The target, an SMc04008-like domain-containing protein from Erythrobacteraceae: MDTNTDTLDQLPDDVAAAAFRRLVRHLQHRHDAQNIDLMGLSGFCRNCLADWILDAGFEGDKADARELIHGMPQNEWKATRQTPATDEQLARMKESVAKNRVE

The starting binder, a nanobody: QVQLQESGGGLVQAGGSLRLSCAASGSISSIISMGWYRQAPGKQRELVAAIDSDGDTKYANSVKGRFTISRDNAANTVYLQMNSLKPEDTAVYYCNVDARISERYEYSYWGQGTQVTVSS

This is the structural model for those sequences.
């Protein structure tokens, strides 16, 4: 049994899976929440969630994972949902990502 | 920061050719994929062509056989050779580049766009 020494281990796997799916569906609905702003605020975005399911053993490739998390193909997301980032947003993203844990 | 500079647009008669270029510069550790999108007046932006780090390409059905995407990895530049141009190809063409911003993080950047006008 994989154990974490904090209280997160109290969360059963099926509950964690249901909550994660709710999070992903929420982010799919909130397509106005730009990946650049999520990165600036919290150091991760939808692309990070796609990478995390790959790390956990998802059997698709990167494009499959990104499509699952975004709720549409990546090229469609870029074409229809992503707005150009401002210099300020890019600077905030760079600063925020620098605060993330190293591996 | 990453900057994208498109060039090569302009006015051309139907049946003619144009070659678009997009050069990426700035603090780039690596480029993962590059592509071209276009937006005609009153329409949504759409994928035209994309090329990944392995050289695999993807094209919109409307441009297959007429357009060719290529990349020069040493120059961080993507090209779009547009042959047999039609009035329906008239649009602003945008470069899009997925680039690595740190060891584990990526971001997708847009260019400013270049106008292509195909007269009948």
């Amino acid at each position: 049994m994989d154990t974490n020494t904090d209280t997160l281990d109290q969360l059963p796997d099926d509950v964690a899976a249901a909550a994660f799916r709710r999070l992903v569906r929420h982010l799919q609905h909130r397509h106005d929440a730009q990946n650049i702003d999520l990165m600036g605020l919290s150091g991760f975005c939808r692309n990070c969630l796609a990478d995390w399911i790959l790390d956990a053993g998802f059997e698709g490739d990167k494009a499959d994972a990104r499509e699952l998390i975004h709720g549409m193909p990546q090229n469609e997301w870029k074409a229809t949902r992503q707005t150009p980032a401002t210099d300020e947003q890019l600077a905030r993203m760079k600063e925020s990502v620098a605060k993330n844990r190293v591996e | 920061q990453v900057q994208l500079q498109e060039s090569g647009g302009g006015l051309v008669q139907a049946g003619g050719s144009l070659r678009l270029s997009c050069a990426a510069s700035g603090s780039i550790s690596s480029i993962i994929s590059m592509g071209w999108y276009r937006q005609a007046p009153g329409k949504q932006r759409e994928l035209v062509a994309a090329i990944d780090s392995d050289g695999d390409t993807k094209y919109a059905n409307s441009v297959k056989g007429r357009f060719t995407i290529s990349r020069d990895n040493a120059a961080n530049t993507v090209y779009l050779q547009m042959n047999s141009l039609k009035p329906e190809d008239t649009a602003v063409y945008y470069c899009n580049v997925d680039a690595r911003i740190s060891e584990r993080y990526e971001y997708s950047y847009w260019g400013q766009g270049t106008q292509v006008t195909v007269s009948s």

The site, numbered sequentially along each chain, had both oily and charged surfaces, and the nanobody's CDR3 loop reached across them. Binder Ile101, Tyr105, Tyr107 and Tyr109 covered a hydrophobic patch that included target Ile36, Met39, Leu90, Met93 and Val97. Binder Asp98, Arg104 and Glu106 paired with opposite charges, while framework residues rested against the target between Asn75 and Pro84.

All structures and binding outcomes here came from computation, and none was measured in an experiment. In each round, a script made one or more swaps in the reference, meaning the best design up to that point.

Round 1 tried E106W, which was predicted to weaken binding sharply. Binder Glu106 had formed salt bridges with target Lys62 and Arg66. Tryptophan offered a bulky, neutral ring to those positive side chains, a likely mismatch, although the variant could not be placed reliably enough to read its contacts.

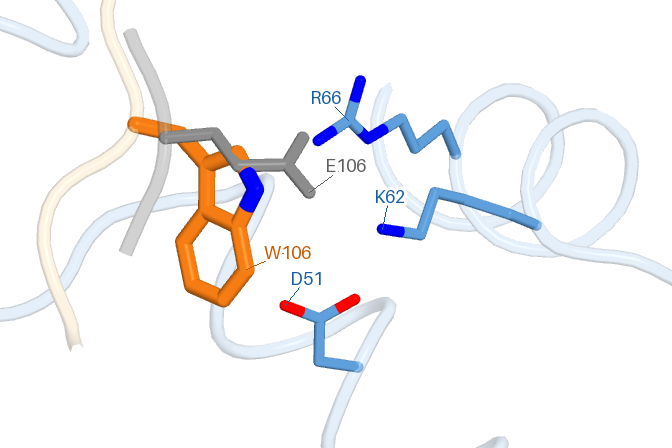
E106W overlaid on the reference pose near target Asp51, Lys62 and Arg66, with the old side chain gray, the new one orange and target residues blue. Throughout, dashed lines are the polar contacts of just the one model drawn; the discussion ignores those that don't recur across predictions.

D98P came next, and predicted binding was again much weaker. Binder Asp98 had paired with target Lys78. Proline both removes that charge and restricts the backbone near the base of CDR3. With no dependable model of the complex, the two effects could not be separated.

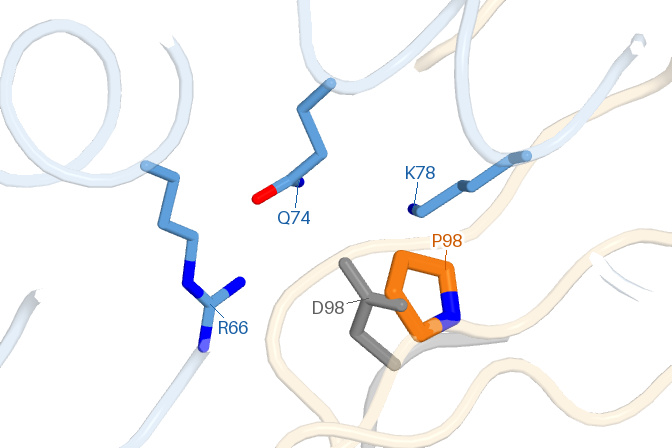
D98P overlaid on the reference pose beside target Arg66, Gln74 and Lys78.

Round 3 combined D98Y, R104N and Y105K, a set predicted to weaken binding greatly. It removed the binder charges facing target Lys78, Asp55 and Glu103, and put a lysine where tyrosine had lain against target Met39, Cys48, Val97 and Asn100. Burying a charge on a mostly nonpolar surface is usually costly, but the variant's position was uncertain and no single swap could be blamed.

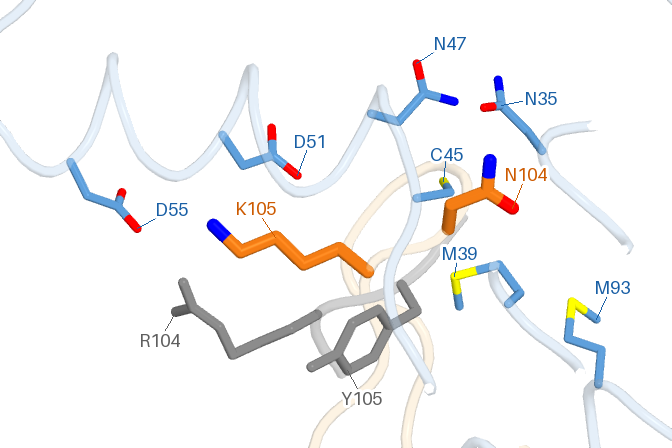
Y105K and R104N among target residues including Met39, Asp51 and Asp55.

With S108L in round 4, binding was predicted to weaken. Binder Ser108 had made a backbone hydrogen bond with target Gln82. Leucine could in principle keep such a bond, so its extra bulk was the more plausible problem, though no trustworthy pose emerged to confirm it.

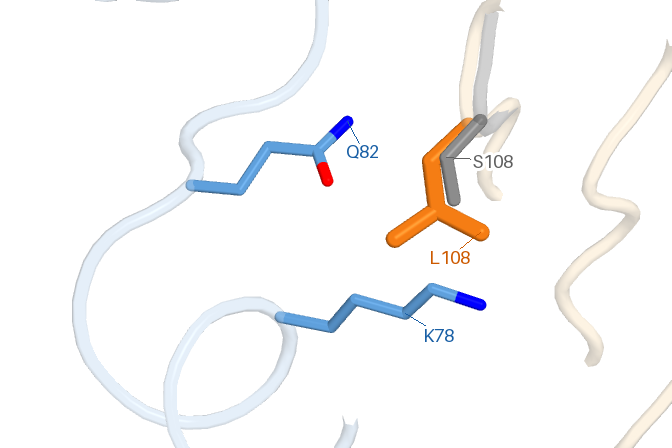
S108L overlaid on the reference pose next to target Lys78 and Gln82.

Round 5, S102P, left predicted binding essentially unchanged. Binder Ser102 had only grazed target Val97. Proline made no lasting contact, and the neighboring binder Glu103 settled against Val97 instead. The serine seemed to contribute little, and the starting design remained the reference.

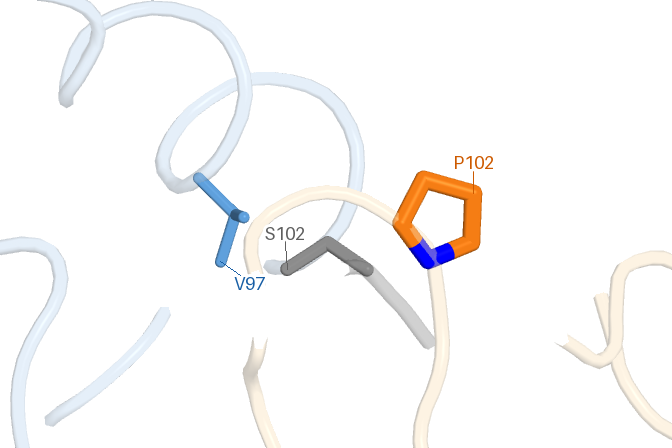
S102P beside target Val97.

In round 6, R104S, Y105H and Y107F together made no clear difference to predicted binding and were not kept. Binder Ser104 lost the arginine's salt bridges, His105 retained only target Met39, and Phe107 stayed on the hydrophobic patch without the tyrosine's hydrogen bond to target Gln82. Other contacts shifted too: binder Asp98 gained a salt bridge with target Arg66, while binder Ile101 left target Met93. Gains may have offset losses, so the result did not show that each swap was harmless.

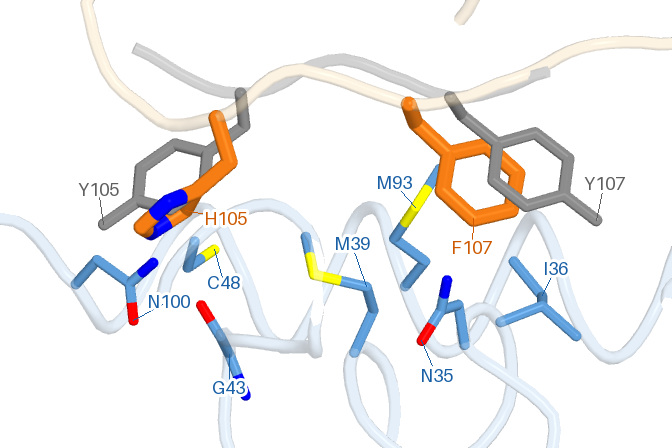
Y107F and Y105H with target residues including Ile36, Met39, Met93 and Asn100.

Round 7 made the single swap Y105I, which was predicted to strengthen binding and became the reference. Binder Tyr105 had touched target Met39, Cys48 and Val97 and hydrogen-bonded to Asn100, whereas isoleucine rested only on Val97. Those contacts did not explain the gain. Perhaps a compact hydrophobic side chain simply fitted this surface more comfortably than a long ring with a polar tip.

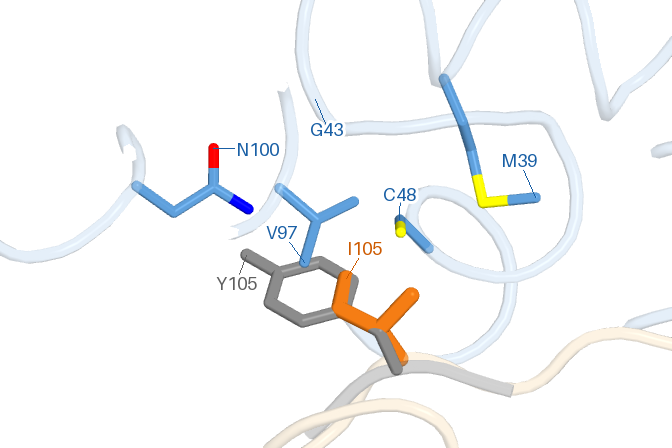
Y105I near target Met39, Cys48, Val97 and Asn100.

I32D, in CDR1, followed in round 8 and was also predicted to strengthen binding. Binder Ile32 had had no consistent partner, but aspartate formed a salt bridge with target Lys62, and binder Trp110 regained contact with target Pro84. An unused position now complemented a positive part of the target, which probably accounted for the improvement. The swap was carried forward.

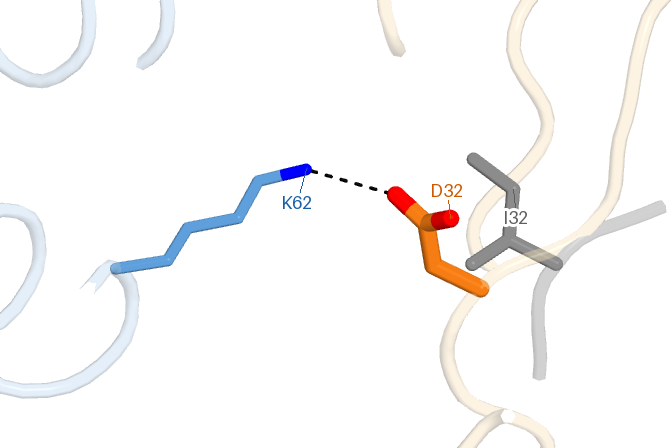
I32D beside target Lys62.

Round 9 brought S33D, D98S and Y109F. Predicted binding strengthened, and all three joined the reference. Binder position 33 only brushed target Lys78 before and after. Binder Asp98, by then bridging target Arg66 and Lys78, gave way to a serine that hydrogen-bonded to Lys78. Binder Phe109 kept the tyrosine's contact with target Leu90 and added Met93, as might suit a ring without a hydroxyl. Binder Trp110 also gained a hydrogen bond to the backbone of target Gln82. The credit belonged to the set as a whole.

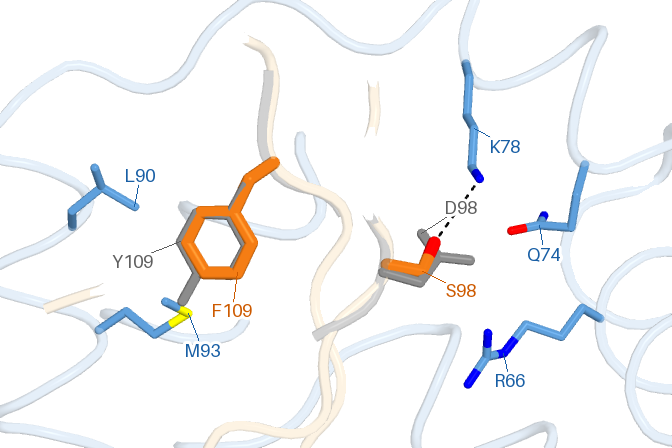
Y109F and D98S with target Arg66, Lys78, Leu90 and Met93.

For R104K, I105Y and F109L in round 10, the prediction was much weaker binding. Binder Lys104 kept a positive charge yet lost the salt bridge to target Asp55, possibly because lysine lacks arginine's reach and broad hydrogen-bonding tip. Binder Leu109 held target Leu90 but let go of Met93. The restored Tyr105 recovered its hydrogen bond to target Asn100, which did not rescue the combination.

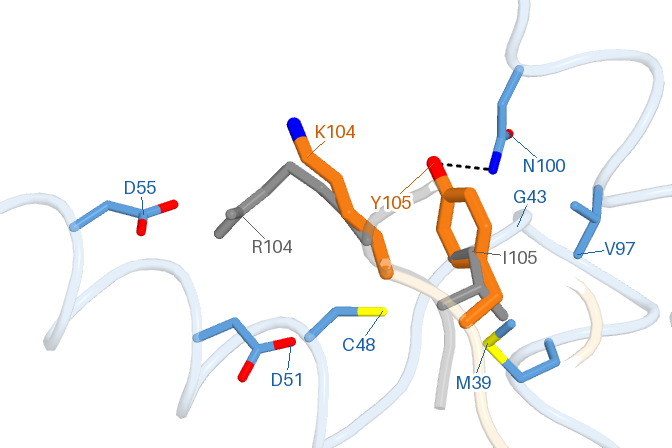
I105Y and R104K near target Met39, Asp51, Asp55, Val97 and Asn100.

Round 11 tested Y107F alone, and it was predicted to weaken binding substantially. Like the tyrosine, binder Phe107 lay against target Ile36 and Met93, and it even added Asn35. The contacts left the loss unexplained, since the tyrosine's early hydrogen bond to target Gln82 was already absent from this reference. The hydroxyl appeared to matter here, even though its removal had been tolerated alongside other swaps in round 6.

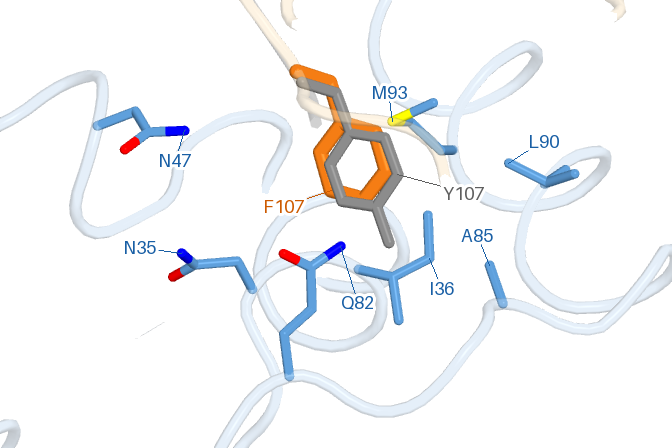
Y107F among target residues including Asn35, Ile36, Gln82 and Met93.

S108T, in round 12, produced a steep drop in predicted binding. Binder Thr108 preserved the backbone hydrogen bond with target Gln82 and added contact with Lys78, but binder Trp110 lost its own bond to the Gln82 backbone. Together with the earlier leucine result, this suggested a position with little room, where even an extra methyl group could disturb the neighbors.

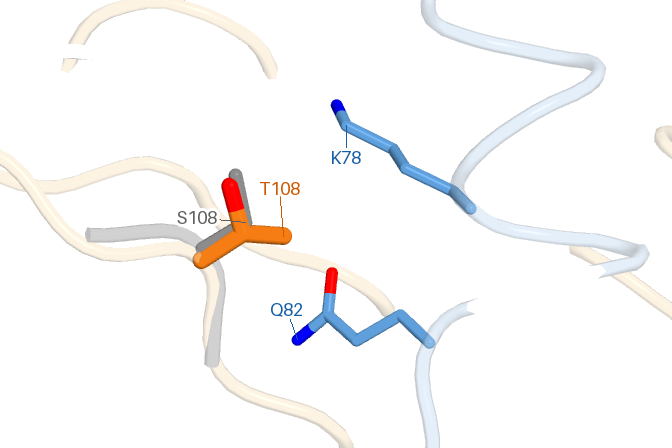
S108T next to target Lys78 and Gln82.

Round 13 introduced D33Y, S98K and Y107R, which were predicted to weaken binding severely. No reliable complex was obtained. Judging from the reference, binder Lys98 would have faced the like charge of target Lys78, and binder Arg107 would have carried a charge onto target Ile36 and Met93. Either could have hurt, as could the larger residue at binder position 33.

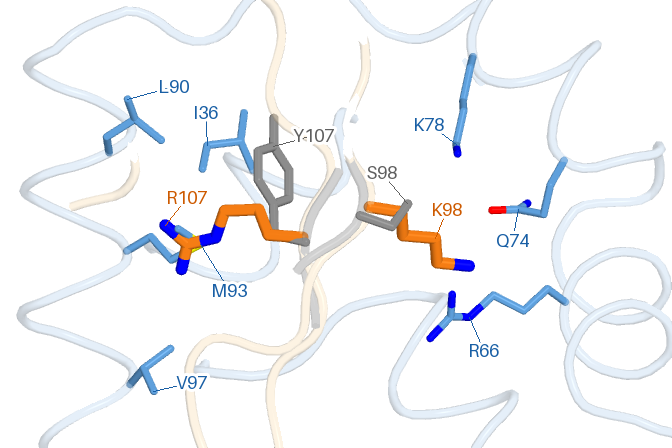
Y107R and S98K overlaid on the reference pose, with target residues including Ile36, Lys78 and Met93.

Binding was predicted to weaken with S53I, R104E and F109Y in round 14. Binder position 53 stayed out of regular contact. Glu104 gave up the salt bridge to target Asp55 and sat near Asp51, placing acid beside acid, although binder Arg100 picked up a salt bridge to Asp51. Binder Tyr109 lost target Met93, reversing the contact change seen in round 9. Both CDR3 swaps were plausible contributors.

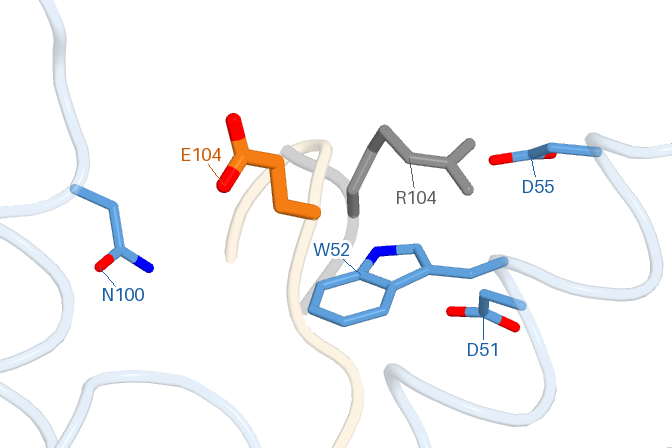
R104E near target Asp51, Trp52, Asp55 and Asn100.

Round 15 grouped N96G, R104W and S108F, and predicted binding fell a long way. Glycine removed the binder side chain that had hydrogen-bonded to target Lys78, tryptophan removed the charge facing target Asp55, and phenylalanine added bulk beside target Gln82. The variant could not be positioned with confidence, leaving each swap's share unknown.

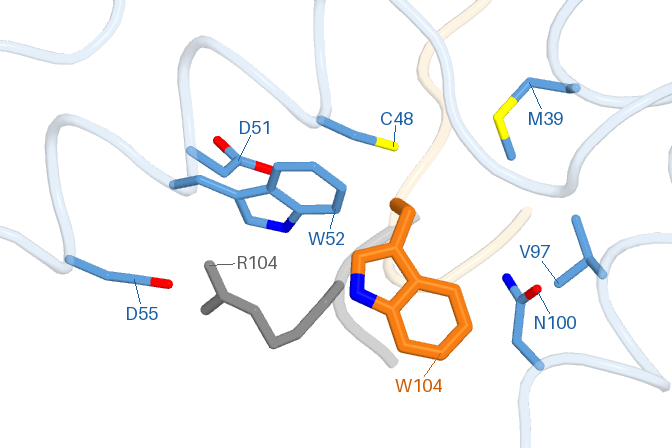
R104W with target residues including Asp51, Trp52 and Asp55.

On its own in round 16, R104H was predicted to weaken binding markedly. Histidine is shorter than arginine and mostly uncharged at neutral pH, so it probably could not sustain the salt bridge to target Asp55. The model was too uncertain to show what it did instead.

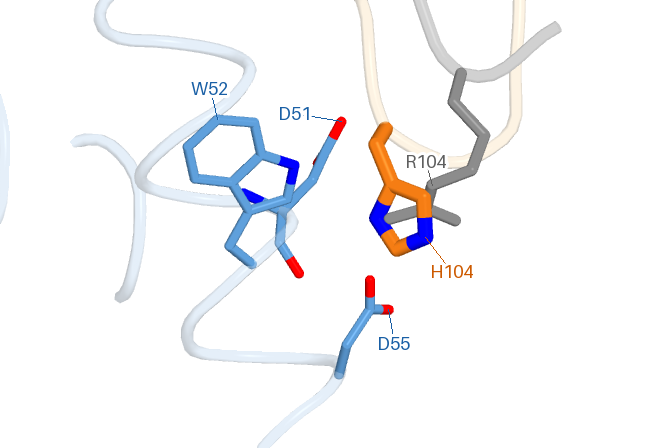
R104H overlaid on the reference pose by target Asp51, Trp52 and Asp55.

Round 17 tried R104Y, and here too the expected binding was far weaker. Binder Tyr104 merely skimmed target Cys48 and Asp51, the Asp55 salt bridge disappeared, and binder Tyr107 came away from target Met93. In this reference, the arginine may have helped seat the rest of the loop as well as pairing with an acid.

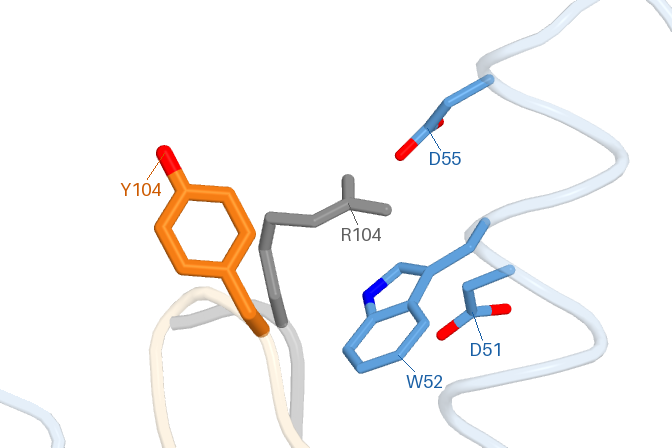
R104Y beside target Asp51, Trp52 and Asp55.

F109H, in round 18, was predicted to weaken binding. Binder Phe109 had nestled against target Leu90 and Met93, while histidine made only glancing contact with Leu90. The smaller, more polar ring seemed a poorer match for these oily side chains, and a new hydrogen bond from binder Ser108 to target Gln82 did not compensate.

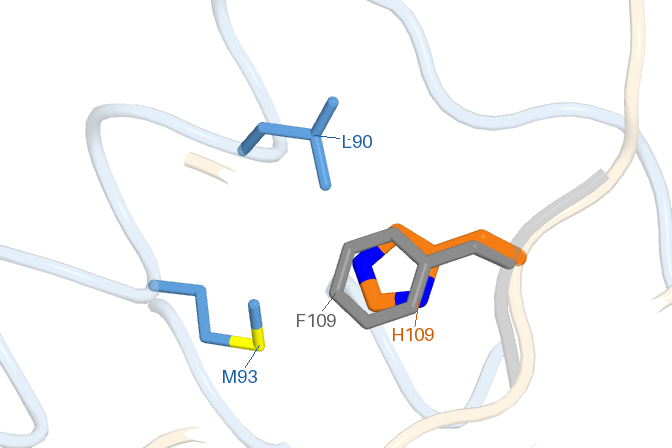
F109H next to target Leu90 and Met93.

The best design was therefore the reference from round 9, carrying I32D, S33D, D98S, Y105I and Y109F. It had a confidently modelled interface and was predicted to bind much more strongly than the starting nanobody.

Its sequence: QVQLQESGGGLVQAGGSLRLSCAASGSISSIDDMGWYRQAPGKQRELVAAIDSDGDTKYANSVKGRFTISRDNAANTVYLQMNSLKPEDTAVYYCNVSARISERIEYSFWGQGTQVTVSS

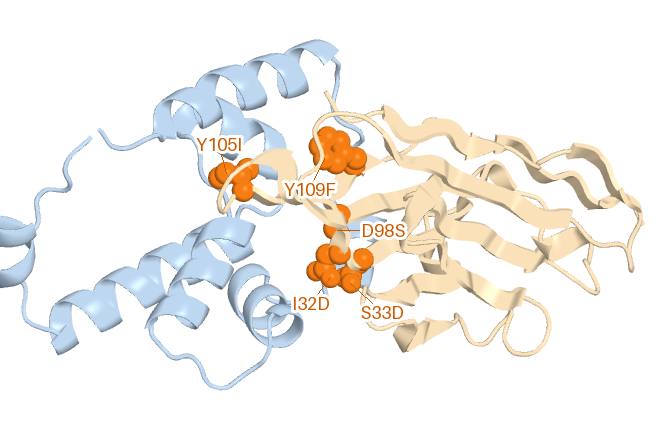
The final complex, with the target pale blue, the binder pale orange and side chains that differ from the start as orange spheres.

For this target, the predictions favored a CDR3 that combined hydrophobic packing with well-placed charges. On the oily surface, that meant binder Ile105 against target Met39 and Val97, Tyr107 against Ile36 and Met93, and Phe109 against Leu90 and Met93. Among the charges, they favored binder Arg104 opposite target Asp55, Glu106 opposite Lys62 and Arg66, and Asp32 from CDR1 opposite Lys62. Small polar side chains at binder positions 96 and 98 met target Lys78, while binder Ser108 and Trp110 held target Gln82.

The predictions disfavored proline at binder position 98, tryptophan at 106, extra bulk at 108 and a polar ring at 109, along with combinations that put positive charges on the hydrophobic patch. In the best design, every variant that replaced Arg104 or Tyr107 was predicted to bind more weakly, and differences as small as a hydroxyl at 107 or a methyl at 108 carried a large computed cost.